Side-chain variants of a minibinder against ferredoxin:thioredoxin reductase

The starting design is a 65-residue minibinder that lays two helices against its target, ferredoxin:thioredoxin reductase.

Target sequence, which may be one domain of the protein: MNPDKRKEALRYFFQRVIEPLGYKFSPDKEMVDFLLEQEVKLEQKHGIPYCPCQPIIGEREEDIKIICPCIPFHRKHFDAMKRCWCNLYVHKDVTEPNKLKQIPITEIEGL

Starting binder sequence: QSVKSQLKEIWYQIILIMLKRVDETGDIEKVVDDYAKIALLVMEYYKNLENANIELLRSMLKEVQ

Backbone model:
């Protein structure tokens, strides 16, 4: 399957999974397209579309937590930030994705 | 093996198997819809571990293959 077709397959799957969780692709369309191209490359290299911005450790239990979309494994953390690690996904009400910041987990109450 | 760990394993298997099936069939929407249904159930169980039915998930995964 060519890279553009693979990108659309991943986009469709990611959309189907994130929307019921109250997330959407970032309104920054150019960044989203770039990150999805990185997902295709990661899937081609590793067999799995890992997060483009998190290190792959080589240990299965840890690496599962960064398979895109990783929202279920970091739900409370992502909800506090209104974004995922690479800002590919944001809460449905977000209009200014570039104002969202990563927050260290130690600074989030109840985590 | 804990329920939480089993859900993570099933999540990993869903992603791997779905992508293989997309390659084999070329039918993106059909394959993705089948596996996304199971993925959403994994997420629901992960949110509420006491309701998790691992046997159901494994059966569903087996049937879509």
């Amino acid at each position: 399957m060519n890279p553009d077709k693979r990108k659309e397959a991943l986009r469709y799957f990611f959309q189907r999974v994130i929307e019921p969780l109250g997330y959407k692709f970032s309104p920054d369309k150019e960044m989203v397209d770039f990150l999805l191209e990185q997902e295709v490359k990661l899937e081609q290299k590793h067999g799995i579309p890992y997060c483009p911005c998190q290190p792959i450790i080589g240990e299965r239990e840890e690496d599962i937590k960064i398979i895109c979309p990783c929202i279920p494994f970091h739900r409370k953390h992502f909800d506090a930030m209104k974004r995922c690690w690479c800002n590919l996904y944001v809460h449905k009400d977000v209009t200014e994705p570039n104002k969202l910041k990563q927050i260290p987990i130690t600074e989030i109450e109840g985590l | 093996q804990s329920v939480k760990s089993q859900l993570k394993e099933i999540w990993y298997q869903i992603i791997l198997i779905m992508l293989k099936r997309v390659d084999e069939t070329g039918d993106i929407e059909k394959v993705v819809d089948d596996y996304a249904k199971i993925a959403l159930l994994v997420m629901e169980y992960y949110k509420n571990l006491e309701n998790a039915n691992i046997e159901l998930l494994r059966s569903m995964l087996k049937e879509v293959q």

On binder helix 1, W11, Y12, I15, L16 and L19 cover a largely nonpolar surface that includes target I48, P49, I64, I67 and F73. Around them, binder K8, E9 and D23 form salt bridges with target E61, R60 and R6, respectively. Helix 2 follows the target helix bearing A9, Y12, F13, R16 and V17, and reaches target P72 through binder M43 and Y46. All structures and binding effects here come from computation, not measurement, and may be mistaken. Each mutant is compared with the template, meaning the best design so far.

(1) The Y12→E variant of the binder is predicted to keep its affinity. On helix 1, the tyrosine lies against target I48, R60, I64 and I67. Glutamate retains I48, gives up the other isoleucines and forms a salt bridge with R60. The new charge pair plausibly offsets the lost nonpolar contact. The starting design remains the template.

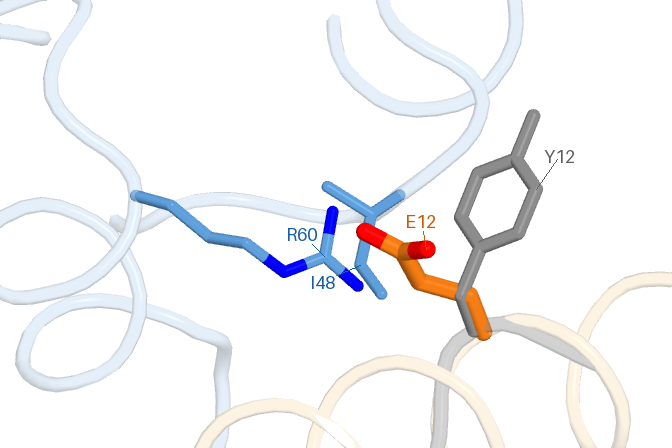
Binder Y12→E near target I48 and R60, with the old binder overlaid on the new pose, the old side chain gray, the new one orange and target residues blue. These views use one predicted model apiece and draw its polar contacts as dashes; the discussion ignores those that don't recur across predictions.

(2) The Y35→A variant shows better predicted binding. This helix 2 tyrosine has no consistent partner on the target, whereas alanine just grazes target F13. Elsewhere, binder V22 gains contact with target A9. Removing a bulky ring may let the helices settle more closely against the target. The swap is carried forward.

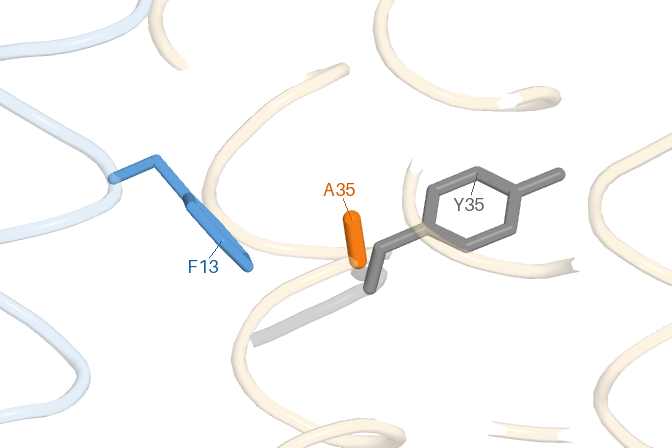
Binder Y35→A beside target F13.

(3) The interaction made by the Y12→E variant, now in the A35 background, is expected to keep the strength of the template. Glutamate again pairs with target R60, but this time it retains target I64 and I67 and lets go of I48. In both backgrounds, a salt bridge seems a fair exchange for part of the ring's packing. The template keeps tyrosine.

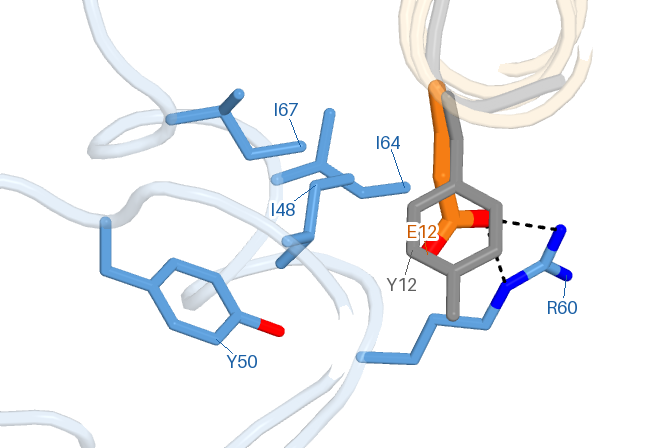
Binder Y12→E among target I48, Y50, R60, I64 and I67.

(4) The W11→S mutant looks, in the prediction, like a large step backward. The helix 1 tryptophan rests against target P69 and F73, ring-shaped side chains that suit its broad, flat face. The serine mutant cannot be placed reliably on the target, so its contacts are unknown. A small polar residue presumably leaves this nonpolar patch uncovered. W11 stays.

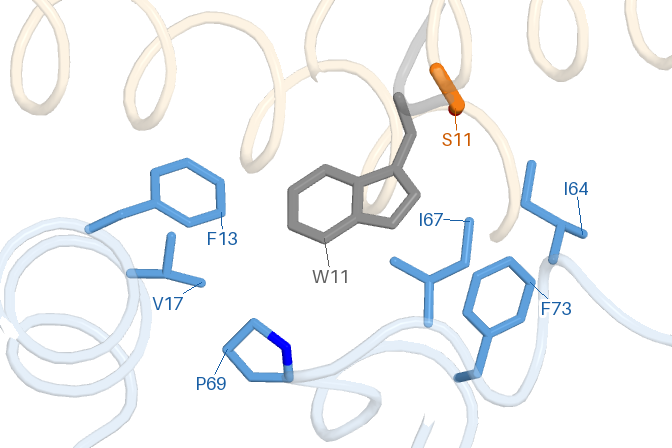
Binder W11→S with target F13, V17, I64, I67, P69 and F73.

(5) V22→I in the binder is expected to raise affinity for the target. In the template, this helix 1 valine touches only target A9, while isoleucine reaches both A9 and M1. The extra carbon appears to extend the nonpolar contact toward the target's N terminus. I22 joins A35 in the template.

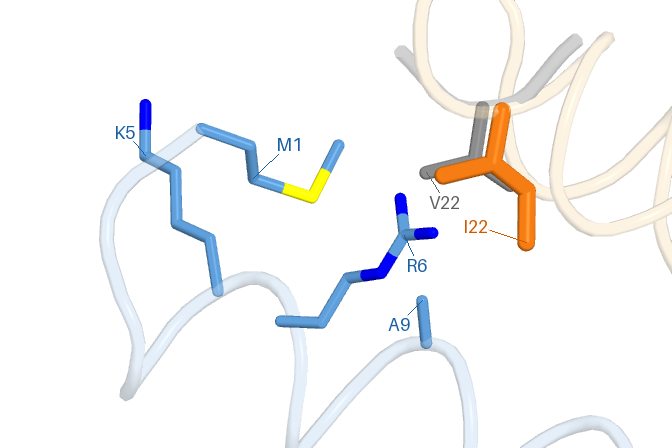
Binder V22→I near target M1, K5, R6 and A9.

(6) The M18→F variant of the binder keeps its computed affinity. Either side chain reaches from helix 1 to target F13. Binder I22 shifts from target M1 to R6, and the hydrogen bond to target Y12 passes from binder D33, which also loses its packing there, to binder E29. These exchanges seem to balance, and M18 is retained.

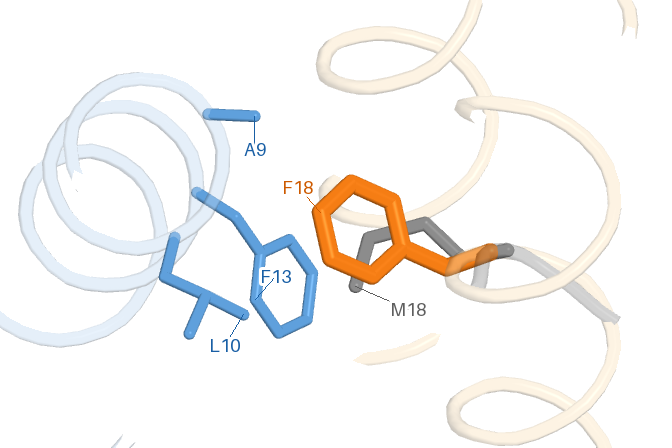
Binder M18→F near target A9, L10 and F13.

(7) The M43→I variant shows better modelled binding. Methionine on helix 2 meets target V17, L21 and P72, and isoleucine keeps only the last two. On helix 1, binder Y12 gains target I67 and binder L19 gains target I48, while binder W11 loses target P69. The local contacts do not explain the gain, which may come from a shift in how the whole binder sits. I43 enters the template.

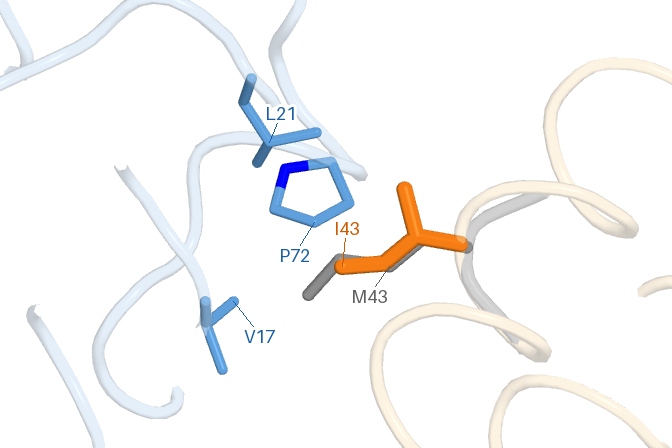
Binder M43→I beside target V17, L21 and P72.

(8) The interaction made by the Y46→N variant is predicted to lose strength against the template. The helix 2 tyrosine leans on target F73, whereas asparagine only brushes target P72. Binder L19 also loses target I48, although binder I28 picks up target M1. A short amide is probably a poor substitute for contact between two aromatic rings. Y46 stays.

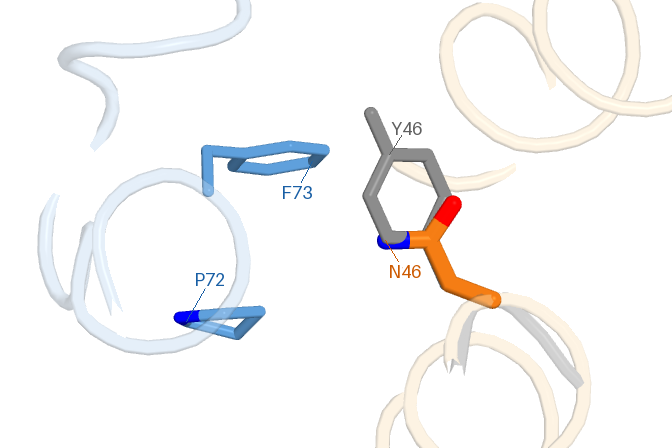
Binder Y46→N beside target P72 and F73.

(9) Frankly, the A35→E mutant looks like a major setback for predicted binding. Alanine's light touch on target F13 disappears, and glutamate finds no lasting partner. Binder L19 loses its backbone hydrogen bond to target R6 and its contact with target I48. Binder I22 leaves target A9, while binder I28 gains target M1. Since tyrosine also fares worse than alanine, position 35 seems to favor a small residue, and an unpaired charge may add to the cost. A35 is kept.

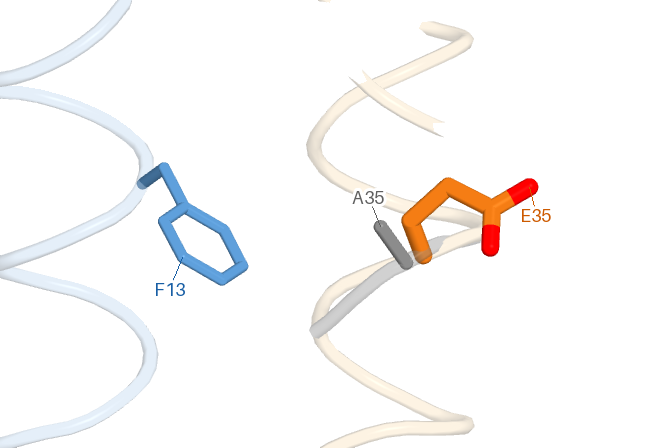
Binder A35→E beside target F13.

(10) E9→K in the binder is expected to leave affinity for the target intact. The helix 1 glutamate forms a salt bridge with target R60, which lysine gives up for a glancing contact with target I64. Tolerance of a full charge reversal suggests that this bridge contributes little, as is common when water competes for the charges. The template is unchanged.

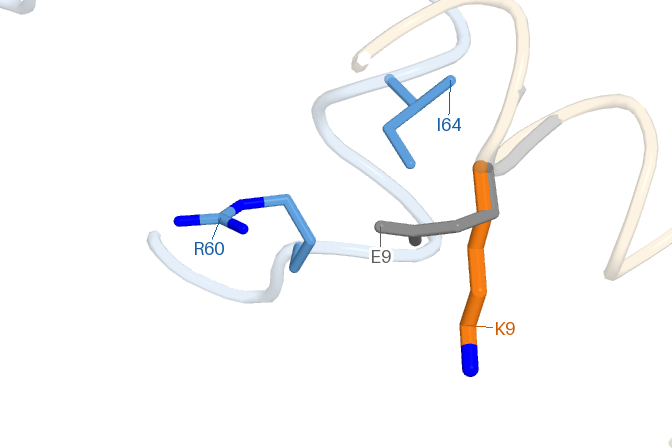
Binder E9→K near target R60 and I64.

(11) The L19→F variant of the binder is predicted to lose a great deal of affinity. Leucine on helix 1 fits against target E43 and I48, and its backbone hydrogen-bonds to target R6. Phenylalanine touches target R6, L10 and E43, but lacks the hydrogen bond and the I48 contact. Among other shifts, binder I22 loses target A9 and binder I15 trades target I67 for P49. The ring may push the helix out of its preferred seat. L19 stays.

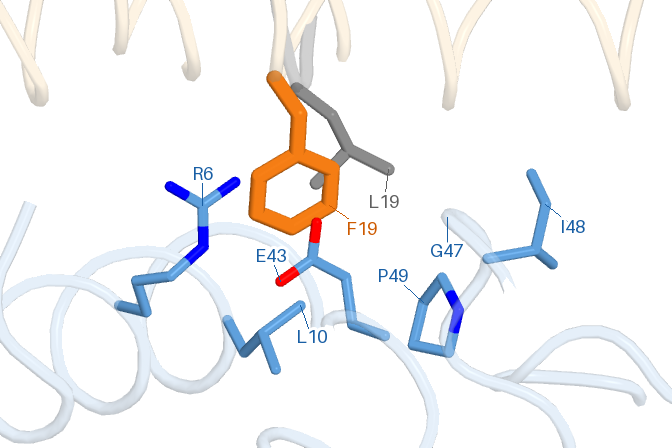
Binder L19→F among target R6, L10, E43, G47, I48 and P49.

(12) The V32→Y variant shows far poorer predicted binding. The helix 2 valine nestles against target Y12 and F13. With tyrosine, no dependable arrangement of the complex emerges, so there are no new contacts to interpret. One likely reason is that the space beside two target rings cannot accept a third. The template keeps V32.

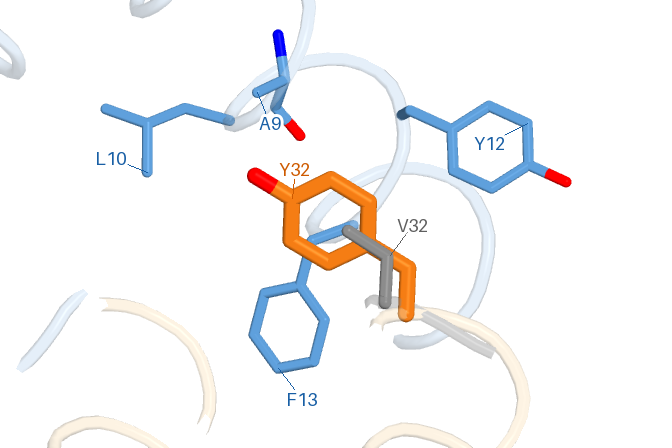
Binder V32→Y with target A9, L10, Y12 and F13.

(13) The modelled interaction made by the L19→W variant is much weaker than that of the template. Tryptophan reaches target M1, A9, L10 and E43 and hydrogen-bonds to E43. As with phenylalanine, however, leucine's backbone bond to target R6 and contact with target I48 are gone, and binder I22 parts from target A9. New contacts from an oversized side chain apparently cannot repay the fit it disturbs. The swap is dropped.

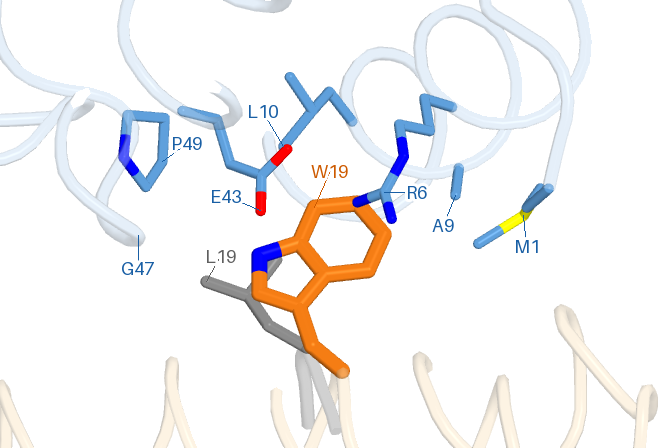
Binder L19→W among target M1, R6, A9, L10, E43, G47 and P49.

(14) The L16→P mutant looks like a wash in the prediction. Both residues touch target I48. Binder Y12 gains hydrogen bonds to the backbone of target R60 and I64, and binder W11 also reaches I64. Binder K8 loses contact with target F73 and the like-charged K65. Proline usually destabilizes a helix, so these adjustments may mask a cost to helix 1. L16 is retained.

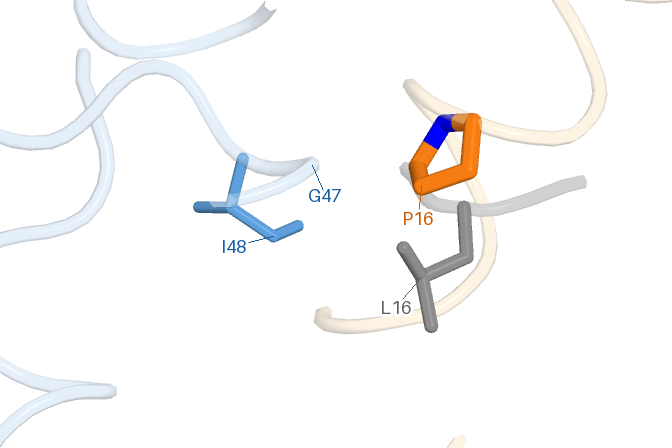
Binder L16→P beside target G47 and I48.

(15) I15→Y in the binder is expected to leave affinity about where it is. Isoleucine on helix 1 contacts target F13, I48 and I67. Tyrosine exchanges I48 for target P49 and adds a hydrogen bond to the backbone of target C68. Meanwhile, binder Y12 loses target I67, and binder L19 loses its links to target R6 and I48. Gains and losses appear to cancel, and I15 stays.

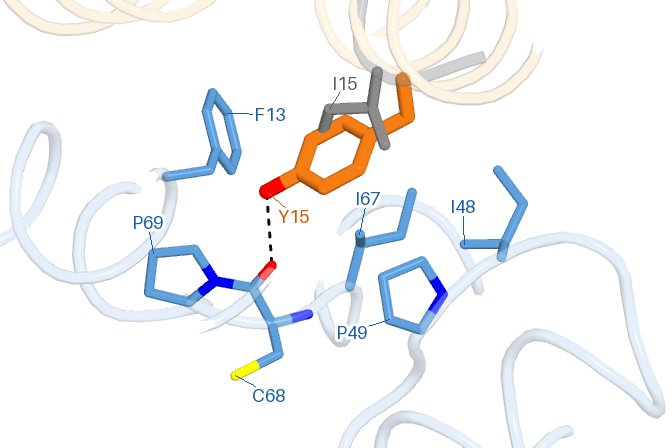
Binder I15→Y among target F13, I48, P49, I67, C68 and P69.

(16) The I43→V variant of the binder holds its predicted affinity. The shorter valine keeps target P72 but no longer reaches target L21, and binder W11 gains a contact with P72. With valine matching isoleucine and isoleucine beating methionine, a compact β-branched shape may matter more here than reach. The template keeps I43.

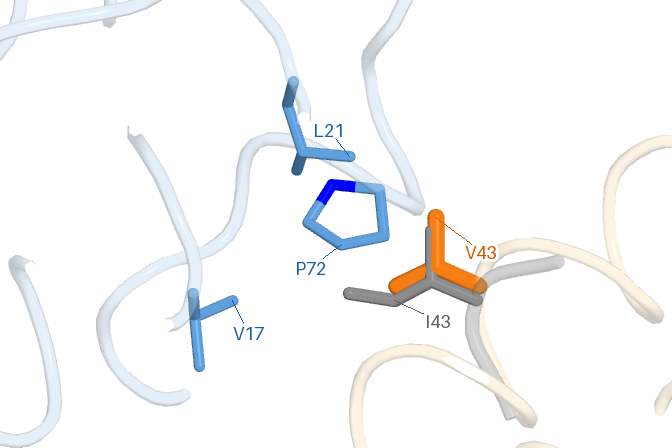
Binder I43→V beside target V17, L21 and P72.

(17) The E9→L variant shows essentially unchanged computed binding. Leucine cannot form the salt bridge with target R60 and only skims R60 and I64, while binder W11 regains target P69. Together with the lysine mutant, this suggests that position 9 is peripheral and largely indifferent to charge. E9 remains.

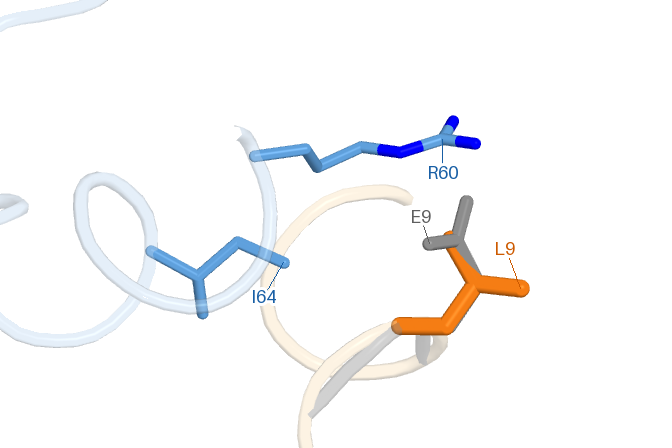
Binder E9→L near target R60 and I64.

(18) The interaction made by the L19→E variant is predicted to weaken sharply against the template. Glutamate preserves the backbone hydrogen bond to target R6 and adds a salt bridge to it, but lies against the like-charged target E43 and loses target I48. Binder I22 again loses target A9. Repulsion may contribute, although all three replacements of L19 share the lost I48 and A9 contacts, which points to disturbed packing as a common cause. Leucine is kept.

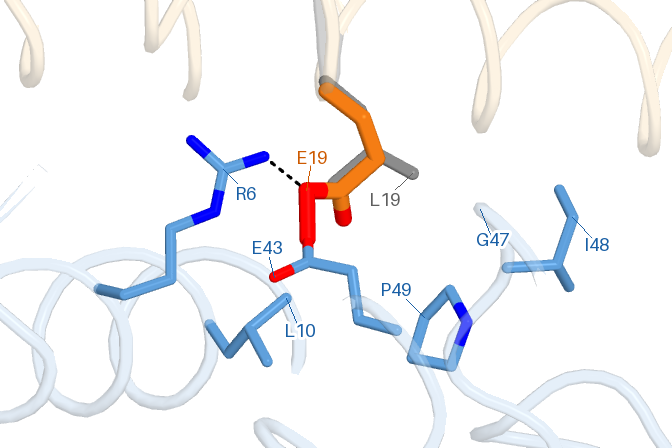
Binder L19→E among target R6, L10, E43, G47, I48 and P49.

The best design overall carries Y35→A, V22→I and M43→I. It is predicted to bind far better than the starting design, and its interface is modelled with confidence.

Final binder sequence: QSVKSQLKEIWYQIILIMLKRIDETGDIEKVVDDAAKIALLVIEYYKNLENANIELLRSMLKEVQ

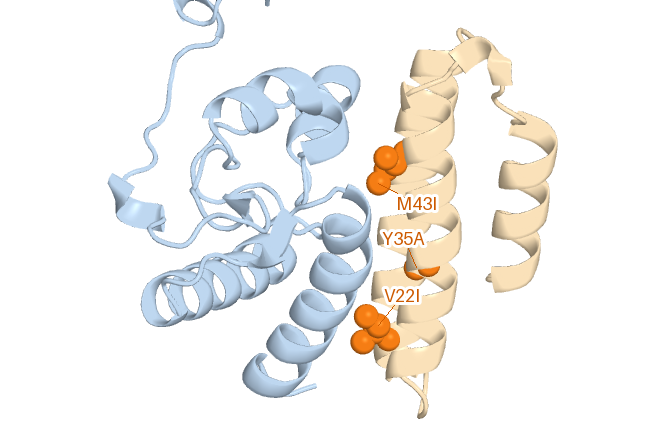
The whole final complex, with the target pale blue, the binder pale orange and the changed side chains I22, A35 and I43 as orange spheres.

The predictions favor a binder whose nonpolar side chains are closely sized to this target. On helix 1, they favor a large aromatic at 11 against target F73, leucine at 19 against target E43 and I48, and isoleucine at 22 against target M1 and A9. On helix 2, they favor valine at 32 and alanine at 35 near target F13, a β-branched residue at 43 against target P72, and an aromatic at 46 against target F73.

Binder positions 9, 12, 15, 16 and 18 accept the swaps tried without clear predicted gain or loss. The salt bridges from binder K8, D23 and D33 persist in the final model, but no mutant tests them. The predictions argue against small polar residues at 11 or 46, bulky rings at 19, 32 or 35, and glutamate at 19 or 35.